# Reshaping a minibinder for a Lentilactobacillus oxidoreductase

The starting design was a 65-residue minibinder set against a helical surface of its target, a Lentilactobacillus oxidoreductase of the short chain dehydrogenase/reductase family. Every structure and every effect on binding described here came from computation, not experiment.

Target sequence: MMSNKIAVVTNAADGIGLAISKKLMDRGIQVVAAGDNKDALGEVSHDYKLFDGQYVDATNEAAVKNFVEYVVDSYGQINYSFQIAADSQFGLIVKRRLADWNYMINLVLSGVFSFVKYVGRQMKRQQSGQIVNISSLAAHVQSYDPKDYSAIKSAISLFTKSAALELEEDNIQVNTIIPGIVRKKSVVKTSTGRPLAEQKRLSVKRPADPEEIAGPAIFLTSDEASYINGTTLVVDGGWEITGYPDVKV

Starting binder: MIRLPGGIPSWEFTFEVMDLFREKGYSDIQALLTLYAIYKNPDVKVDNPEDVYDYFLKLIKEEES

Computed backbone of the complex, before any changes:
């Protein structure tokens, strides 16, 4: 059954973005996806009627603005917006070069603020909306310096608070999730074919399935989250507290 | 006005600062980290985005020393 609700999802062709998109589409919500992988976006668009995949170079602010205009012209409004930072892939853990850390942070966060800017301005005109940012900072475990991680997390939290406070009068909620390490693809079963539910939940730290981030993200746009605004929610299975152990999945 | 309750920079001012940093060849996160540093030090006077950029340059010089 088709809803009249419209969701923007960035980097929606795989991982967290695809998991979020599937949950939205299962509820009849139209997903308009922005990403830089034309082939992957095209494949998902072909497979799902409620998925409209659009190529957007998120490092180009004008392209982000034009994308938001496309959504409004085509669908009339934006009810939910999920900005998933790129490249929280497990493989980045093994790089270990400090110069790559600075490069990856600029790449990962590039465009997130531009999406929030133009989506937020559109939602102000609507006097309604929910914005959820997913900022994958923990993807670089080997290069994790607690001081650098903490500073960037705090800066993102400040941005979230700034948006939430200013947009509150416009009936807009803004929240951020900081996930831990997340698998690129959903794992329905273990490598031995057993369902994921049979693994020890948190007794041996593991990367999250994308669905384990998507659930909290969708919750933050629900009616049950109506009193949650301006928060930065760490969804990492406790890794921030204890540090990452060796993990076998 | 550039600050909201609790000393939090306004949302529109944050984008003005990001625009200036981009013009100077710096990233959005560098702008945001500078705003966070100012947020932690409310004695730093900021009336416009250029004041944030000047503070950023001061922080860079201090780190080089």
């Amino acid at each position: 059954m088709m809803s009249n609700k419209i969701a923007v999802v960035t980097n929606a062709a795989d991982g967290i973005g695809l998991a979020i998109s599937k949950k939205l589409m299962d509820r009849g919500i139209q997903v308009v996806a922005a990403g830089d992988n034309k082939d992957a976006l095209g494949e998902v668009s072909h497979d799902y009627k409620l998925f409209d995949g659009q190529y957007v170079d998120a490092t180009n602010e004008a392209a982000v603005k034009n994308f938001v205009e496309y959504v409004v012209d085509s669908y009339g409004q934006i009810n939910y917006s999920f900005q998933i930072a790129a490249d929280s892939q497990f493989g980045l853990i093994v790089k270990r070069r400090l110069a790559d850390w600075n490069y990856m942070i600029n790449l990962v966060l590039s465009g997130v603020f531009s999406f929030v800017k133009y989506v937020g301005r559109q939602m102000k005109r609507q006097q309604s909306g929910q914005i959820v940012n997913i900022s994958s900072l923990a993807a670089h475990v080997q290069s994790y310096d607690p001081k650098d991680y903490s500073a960037i997390k705090s800066a993102i939290s400040l941005f979230t608070k700034s948006a939430a406070l200013e947009l509150e009068e416009d009936n807009i909620q803004v929240n951020t999730i900081i996930p831990g390490i997340v698998r690129k693809k959903s794992v329905v079963k273990t490598s031995t074919g057993r369902p994921l539910a049979e693994q020890k939940r948190l007794s041996v730290k593991r990367p999250a399935d994308p669905e384990e981030i998507a659930g909290p993200a969708i919750f933050l746009t629900s009616d049950e989250a109506s009193y949650i605004n301006g928060t930065t929610l760490v969804v990492d299975g406790g890794w921030e507290i204890t540090g990452y152990p060796d993990v076998k999945v | 006005m550039i600050r909201l309750p609790g000393g939090i920079p306004s949302w529109e001012f944050t984008f003005e600062v990001m625009d200036l940093f981009r013009e100077k060849g710096y990233s959005d996160i560098q702008a945001l980290l500078t705003l966070y540093a100012i947020y932690k030090n409310p004695d730093v006077k900021v009336d416009n985005p250029e004041d944030v950029y000047d503070y950023f340059l001061k922080l860079i010089k201090e780190e080089e020393s």

The binder's first helix laid Trp11 among target residues including Val116, Ala163 and Leu167, with binder Phe15 and Met18 against target Phe113. Its second helix brought Leu32, Leu33 and Tyr36 around target Ala155, and a strand rested Ile8 and Pro9 on target Leu158. Salt bridges joined binder Glu12, Asp19 and Arg22 to target Arg121, Lys117 and Glu61, respectively.

Each candidate was compared with the baseline, meaning the best design up to that point.

## 1. Positions 18 and 35

Histidine in place of Met18, with glutamate in place of Leu35, was evaluated for its effect on binding, and the prediction was strongly unfavorable. Both swaps were dropped.

Met18 had leaned on target Phe113, while Leu35 only grazed target Leu158. The candidate could not be placed reliably on the target, leaving no new contacts to inspect. Polar groups may have been costly beside these hydrophobic residues, but neither swap could be blamed alone.

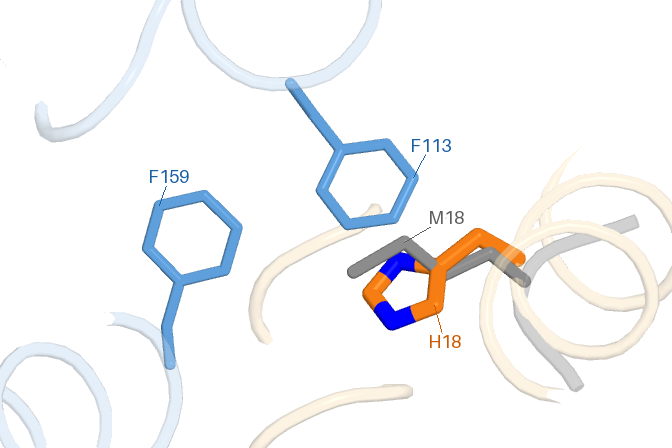
Histidine (orange) in place of binder Met18 (gray), with target Phe113 and Phe159 in blue. Each close-up shows one of several predicted models, with close polar atoms joined by dashes; a bond that most other predictions lack is treated as absent in the text.

## 2. Positions 11 and 36

With phenylalanine in place of Trp11 and aspartate in place of Tyr36, the binder was predicted to hold the target much as before. The baseline stood.

The smaller ring at 11 still met target Val116, Phe159, Ala163 and Leu167 but no longer reached Lys117, Gly120 or Arg121. Binder Asp36 and Lys40 each gained a hydrogen bond to target Ser154. Either the losses and gains offset each other, or neither mattered much.

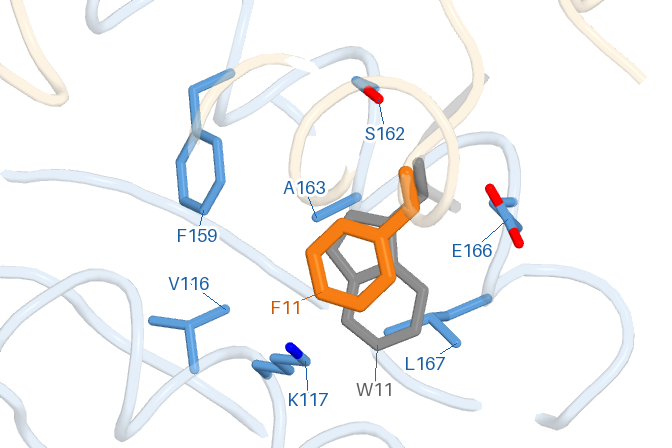
Phenylalanine in place of binder Trp11, with target Val116, Phe159, Ala163 and Leu167.

## 3. Positions 4 and 27

For the candidate with glutamine in place of Leu4 and threonine in place of Ser27, predicted binding improved. It became the baseline.

Leu4, on the first strand, had only brushed the target. Gln4 lay against target Leu165 and Glu166 and hydrogen-bonded to the backbone of Ser162 and Glu166, which a leucine side chain cannot do. Thr27, in a loop, touched target Asn106 as serine had. Elsewhere, binder Asp28 gained a hydrogen bond to target Ser110, while Trp11 lost its backbone bond to target Ser162 and Phe15 left target Phe113. The glutamine's bonds offered a plausible explanation, though the swaps were never separated.

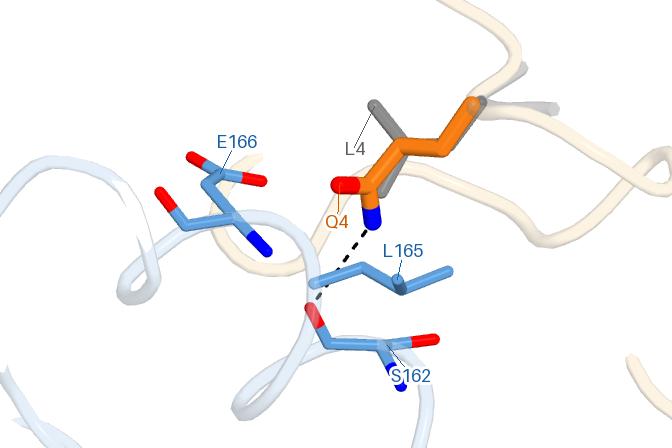
Glutamine in place of binder Leu4, with target Ser162, Leu165 and Glu166.

## 4. Position 18

Phenylalanine in place of Met18 was assessed next, and the computed effect on binding was favorable. The swap joined Gln4 and Thr27 in the baseline.

Both side chains rested on target Phe113, so the gain involved no new partner. A rigid aromatic ring probably fitted against the target's ring better than flexible methionine, and had less freedom to lose in doing so.

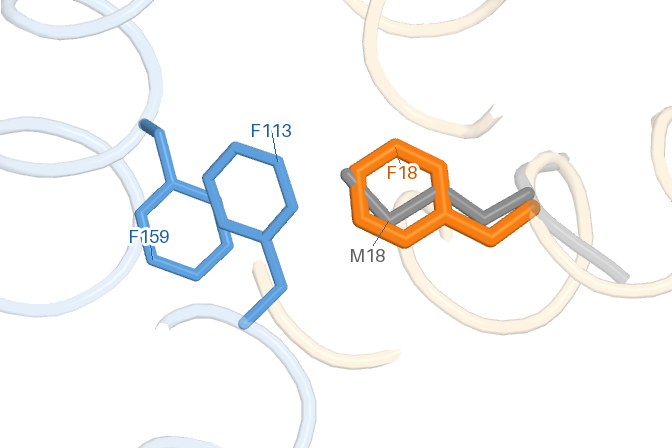
Phenylalanine in place of binder Met18, with target Phe113 and Phe159.

## 5. Position 11

With phenylalanine in place of Trp11, the binder was expected to bind about as avidly as the baseline. Tryptophan stayed.

Phe11 gave up target Lys117, Gly120 and Arg121, picked up Phe159 and preserved the backbone hydrogen bond to Glu166. Seen alone, the swap suggested that a single ring covered the important part of this patch.

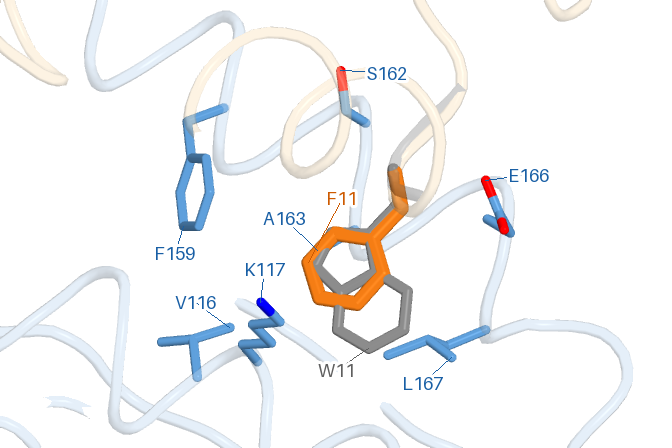
Phenylalanine in place of binder Trp11, with target Val116, Lys117, Phe159 and Glu166.

## 6. Positions 14 and 18

For the candidate carrying tyrosine in place of Thr14 and methionine in place of Phe18, modelled binding deteriorated. Neither swap was kept.

Tyr14 retained threonine's contact with target Phe159 and added Ser162, while Met18 still met target Phe113. However, binder Ser10 lost its hydrogen bond to target Glu166, and Trp11 slipped from target Arg121 and Ser162. Undoing the helpful phenylalanine probably contributed, which left the tyrosine's own effect uncertain.

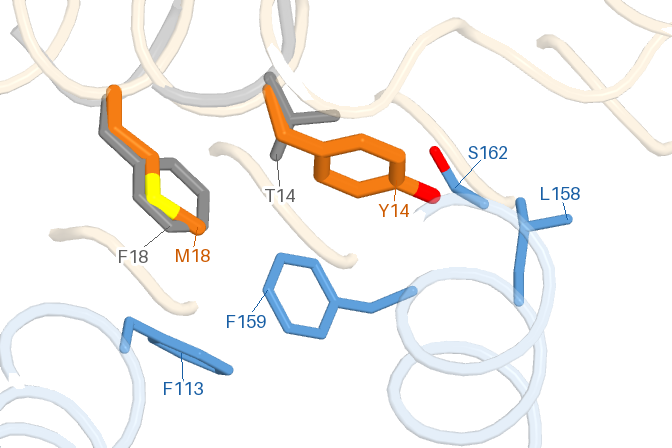
Tyrosine in place of binder Thr14 and methionine in place of Phe18, with target Phe113, Phe159 and Ser162.

## 7. Positions 5 and 18

Phenylalanine in place of Pro5 and isoleucine in place of Phe18 were evaluated together, and the binding prediction was very unfavorable. The baseline held.

Position 5 skimmed target Leu165 before and after, and Ile18 still touched target Phe113. Binder Gln4 and Ser10 lost their hydrogen bonds to target Glu166, although other contacts appeared, including a salt bridge from binder Asp19 to target Lys117. Removing proline may have loosened the strand, or beta-branched isoleucine may have suited the first helix poorly.

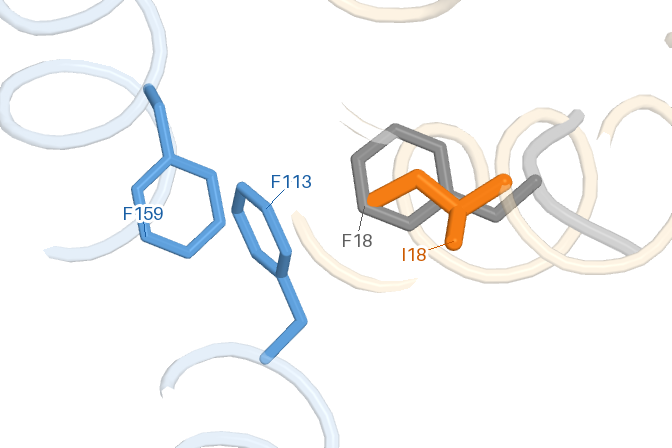
Isoleucine in place of binder Phe18, with target Phe113 and Phe159.

## 8. Positions 11 and 36

With phenylalanine in place of Trp11 and aspartate in place of Tyr36, now on the newer baseline, predicted affinity stayed about level. The pair was not adopted.

Binder Asp36 and Lys40 again bonded to target Ser154, while Phe11 gained target Phe159 but fell short of Gly120, Arg121 and Leu167. Binder Ser10 lost its bond to target Glu166, and Leu33 parted from target Ile152. New hydrogen bonds had again brought no net gain.

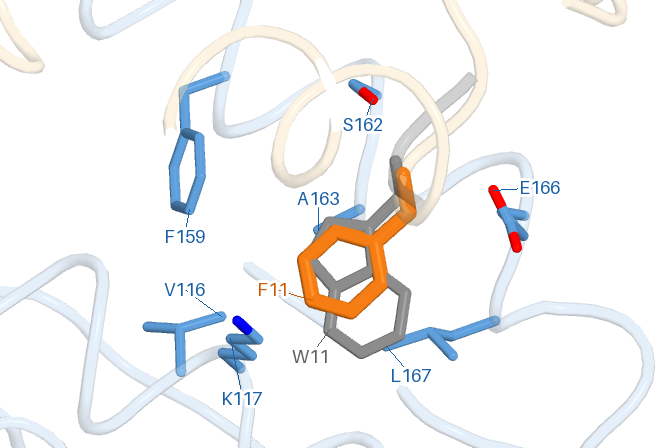
Phenylalanine in place of binder Trp11, with target Val116, Phe159, Ser162 and Glu166.

## 9. Positions 8 and 36

For the candidate with serine in place of Ile8 and arginine in place of Tyr36, computed binding deteriorated sharply. It was discarded.

Ile8 had spanned target Leu158, Lys161, Ser162 and Leu165, and Tyr36 had covered target Ser154, Ala155 and Leu158. No dependable bound arrangement emerged. Together, the swaps may have stripped too much nonpolar surface from around target Leu158.

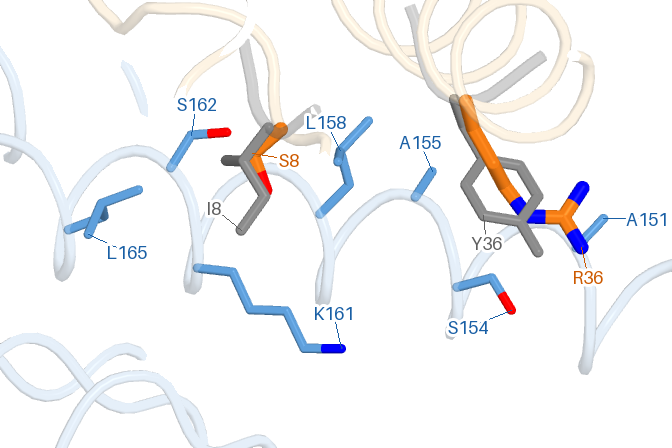
Arginine in place of binder Tyr36 and serine in place of Ile8, with target Ser154, Leu158, Lys161 and Leu165.

## 10. Position 36

Arginine in place of Tyr36 was then evaluated alone, and the predicted effect on binding was unfavorable. Tyrosine remained.

Arg36 hydrogen-bonded to target Ser154 and touched Ala155, but lost Leu158. Aspartate had made that bond while retaining the leucine contact, so lost packing or positive charge might explain the difference. The drop was milder than in candidate 9, implying that serine at position 8 had added to the damage there.

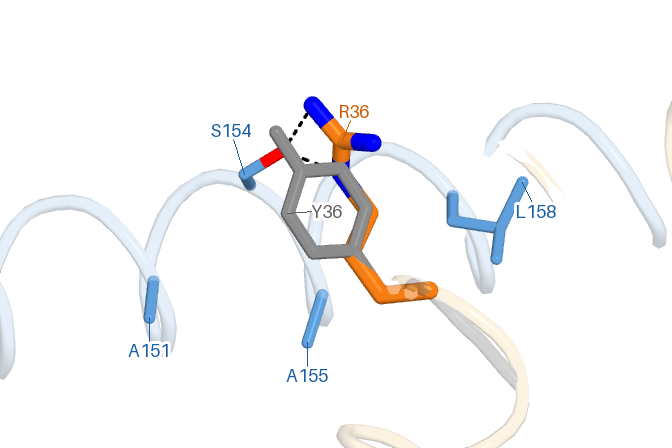
Arginine in place of binder Tyr36, with target Ser154, Ala155 and Leu158.

## 11. Position 10

With aspartate in place of Ser10, the binder was predicted to bind far less avidly. The swap was rejected.

From the loop just before the first helix, Ser10 had hydrogen-bonded to target Glu166. Aspartate put a negative charge beside that glutamate, probably turning an attraction into a repulsion.

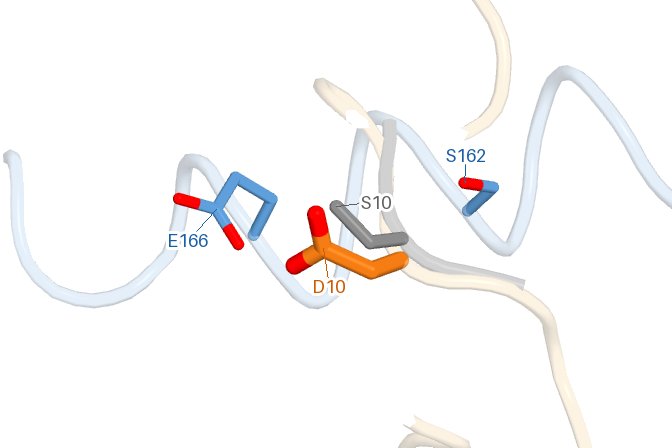
Aspartate in place of binder Ser10, with target Ser162 and Glu166.

## 12. Position 33

For the candidate with valine in place of Leu33, expected binding fell steeply. Leucine was retained.

Leu33 had reached from the second helix to target Ala151, Ile152 and Ala155. Valine met only Ile152, which binder Ile29 now touched as well. Because alanines project so little, the binder apparently had to supply the reach, and valine was too short.

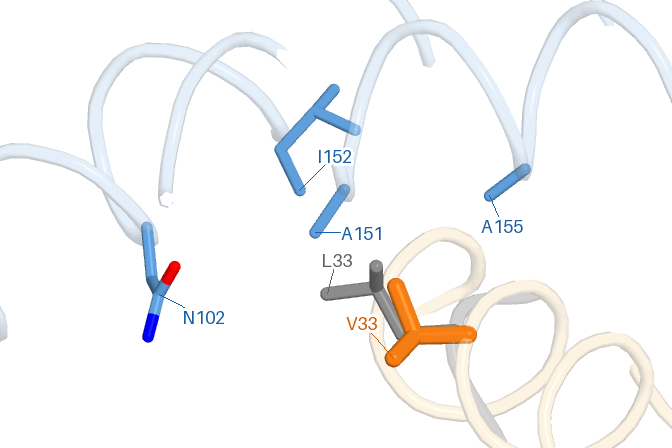
Valine in place of binder Leu33, with target Ala151, Ile152 and Ala155.

## 13. Positions 15 and 35

Lysine in place of Phe15 and tryptophan in place of Leu35 were assessed as a pair, and the modelled effect on binding was strongly unfavorable. Both were set aside.

Phe15 had lain against target Lys117 and Phe159, whereas Leu35 had scarcely met target Leu158. The candidate's position on the target was too uncertain to interpret. Lysine may have sacrificed aromatic packing and repelled target Lys117, and the bulky tryptophan may have crowded its surroundings.

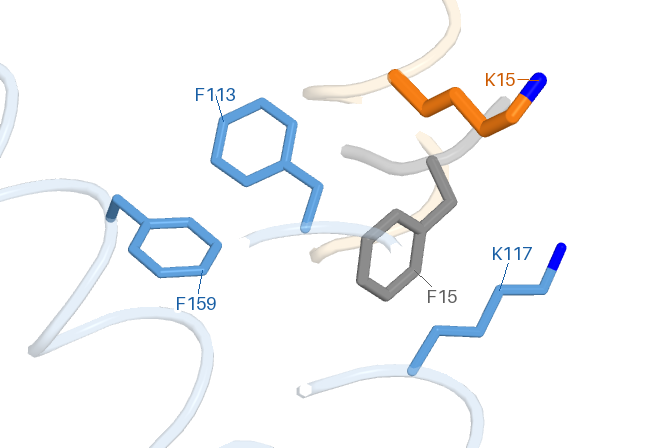
Lysine in place of binder Phe15, with target Phe113, Lys117 and Phe159.

## 14. Positions 10 and 63

With glycine in place of Ser10 and alanine in place of Glu63, the binder was expected to bind more avidly. Both swaps entered the baseline.

Gly10 surrendered serine's hydrogen bond and only lightly touched target Ser162 and Glu166. Position 63, in the third helix, had no lasting target contact in either form. The contacts did not explain the gain, though glycine might have eased the turn into the first helix.

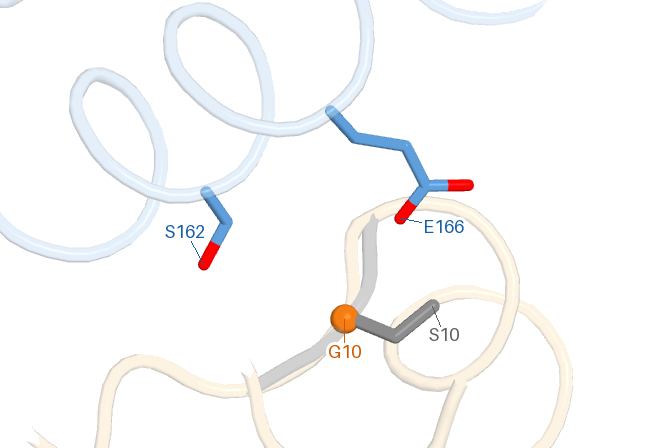
Glycine in place of binder Ser10, with target Ser162 and Glu166.

## 15. Positions 11 and 64

For the candidate with phenylalanine in place of Trp11 and asparagine in place of Glu64, predicted binding persisted essentially unchanged. Neither swap was carried forward.

Phe11 traded target Lys117, Gly120 and Arg121 for Phe159, and binder Phe15 regained target Phe113. Neither residue at 64 engaged the target consistently. The result fitted the earlier tolerance for either ring at 11.

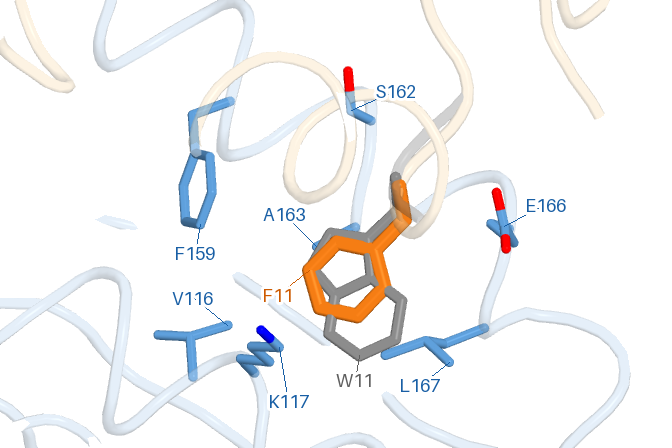
Phenylalanine in place of binder Trp11, with target Lys117, Phe159, Ala163 and Leu167.

## 16. Positions 11 and 26

Phenylalanine in place of Trp11 was evaluated with alanine in place of Tyr26, and the computed effect on binding was roughly neutral. The baseline was kept.

Binder Phe11 and Phe15 behaved as in the previous candidate. Loop position 26 made no sustained contact with the target before or after, so its large side chain seemed to contribute little to the interface.

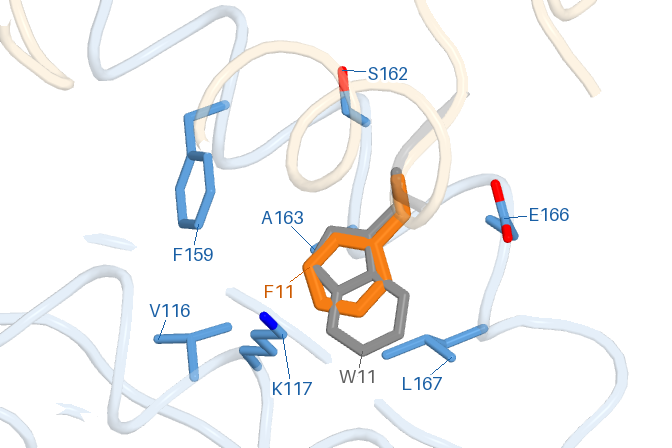
Phenylalanine in place of binder Trp11, with target Val116, Ser162, Ala163 and Glu166.

## 17. Positions 15 and 36

With serine in place of Phe15 and asparagine in place of Tyr36, the binder was predicted to hold the target far more weakly. The candidate was dropped.

The swaps removed the ring facing target Lys117 and Phe159 and the ring facing target Ser154 and Leu158, and no trustworthy complex resulted. Both candidates lacking Phe15 had fared badly, hinting that it mattered, although it was never changed alone.

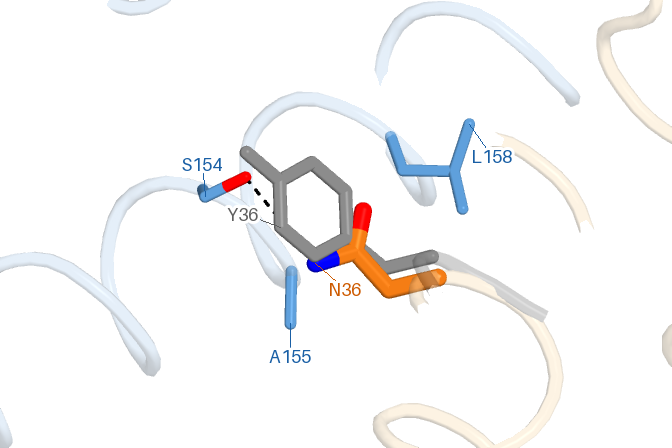
Asparagine in place of binder Tyr36, with target Ser154, Ala155 and Leu158.

## The final design and what the target favored

Candidate 14 was the best overall, with predicted binding far better than at the start. It carried Gln4, Gly10, Phe18, Thr27 and Ala63, and its interface was modelled with confidence.

Final binder: MIRQPGGIPGWEFTFEVFDLFREKGYTDIQALLTLYAIYKNPDVKVDNPEDVYDYFLKLIKEAES

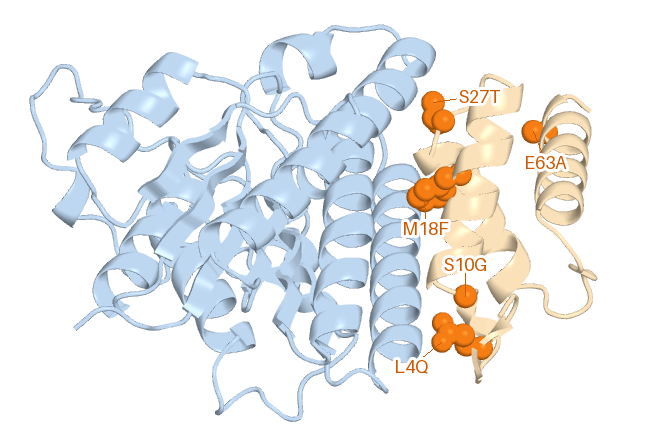
The final complex, with the target pale blue, the binder pale orange and side chains that differ from the start as orange spheres.

The predictions favored a hydrophobic binder face over target Phe113, Ala155, Leu158 and Phe159. Single swaps gave the clearest evidence: phenylalanine at binder position 18 against target Phe113, and leucine at 33 to reach target Ala151 and Ala155. Position 11 accepted tryptophan or phenylalanine. Paired swaps gave less direct support for keeping binder Ile8 and Phe15. At 36, tyrosine served, as did aspartate alongside Phe11, and both maintained contact with target Leu158.

Near target Glu166, the predictions favored a glutamine at binder position 4 that could bond to the target backbone, and glycine at 10, though each arrived with a second swap. They disfavored a negative charge at 10, the shorter valine at 33 and arginine at 36, along with the combinations that put polar or charged side chains at 8, 15 or 18.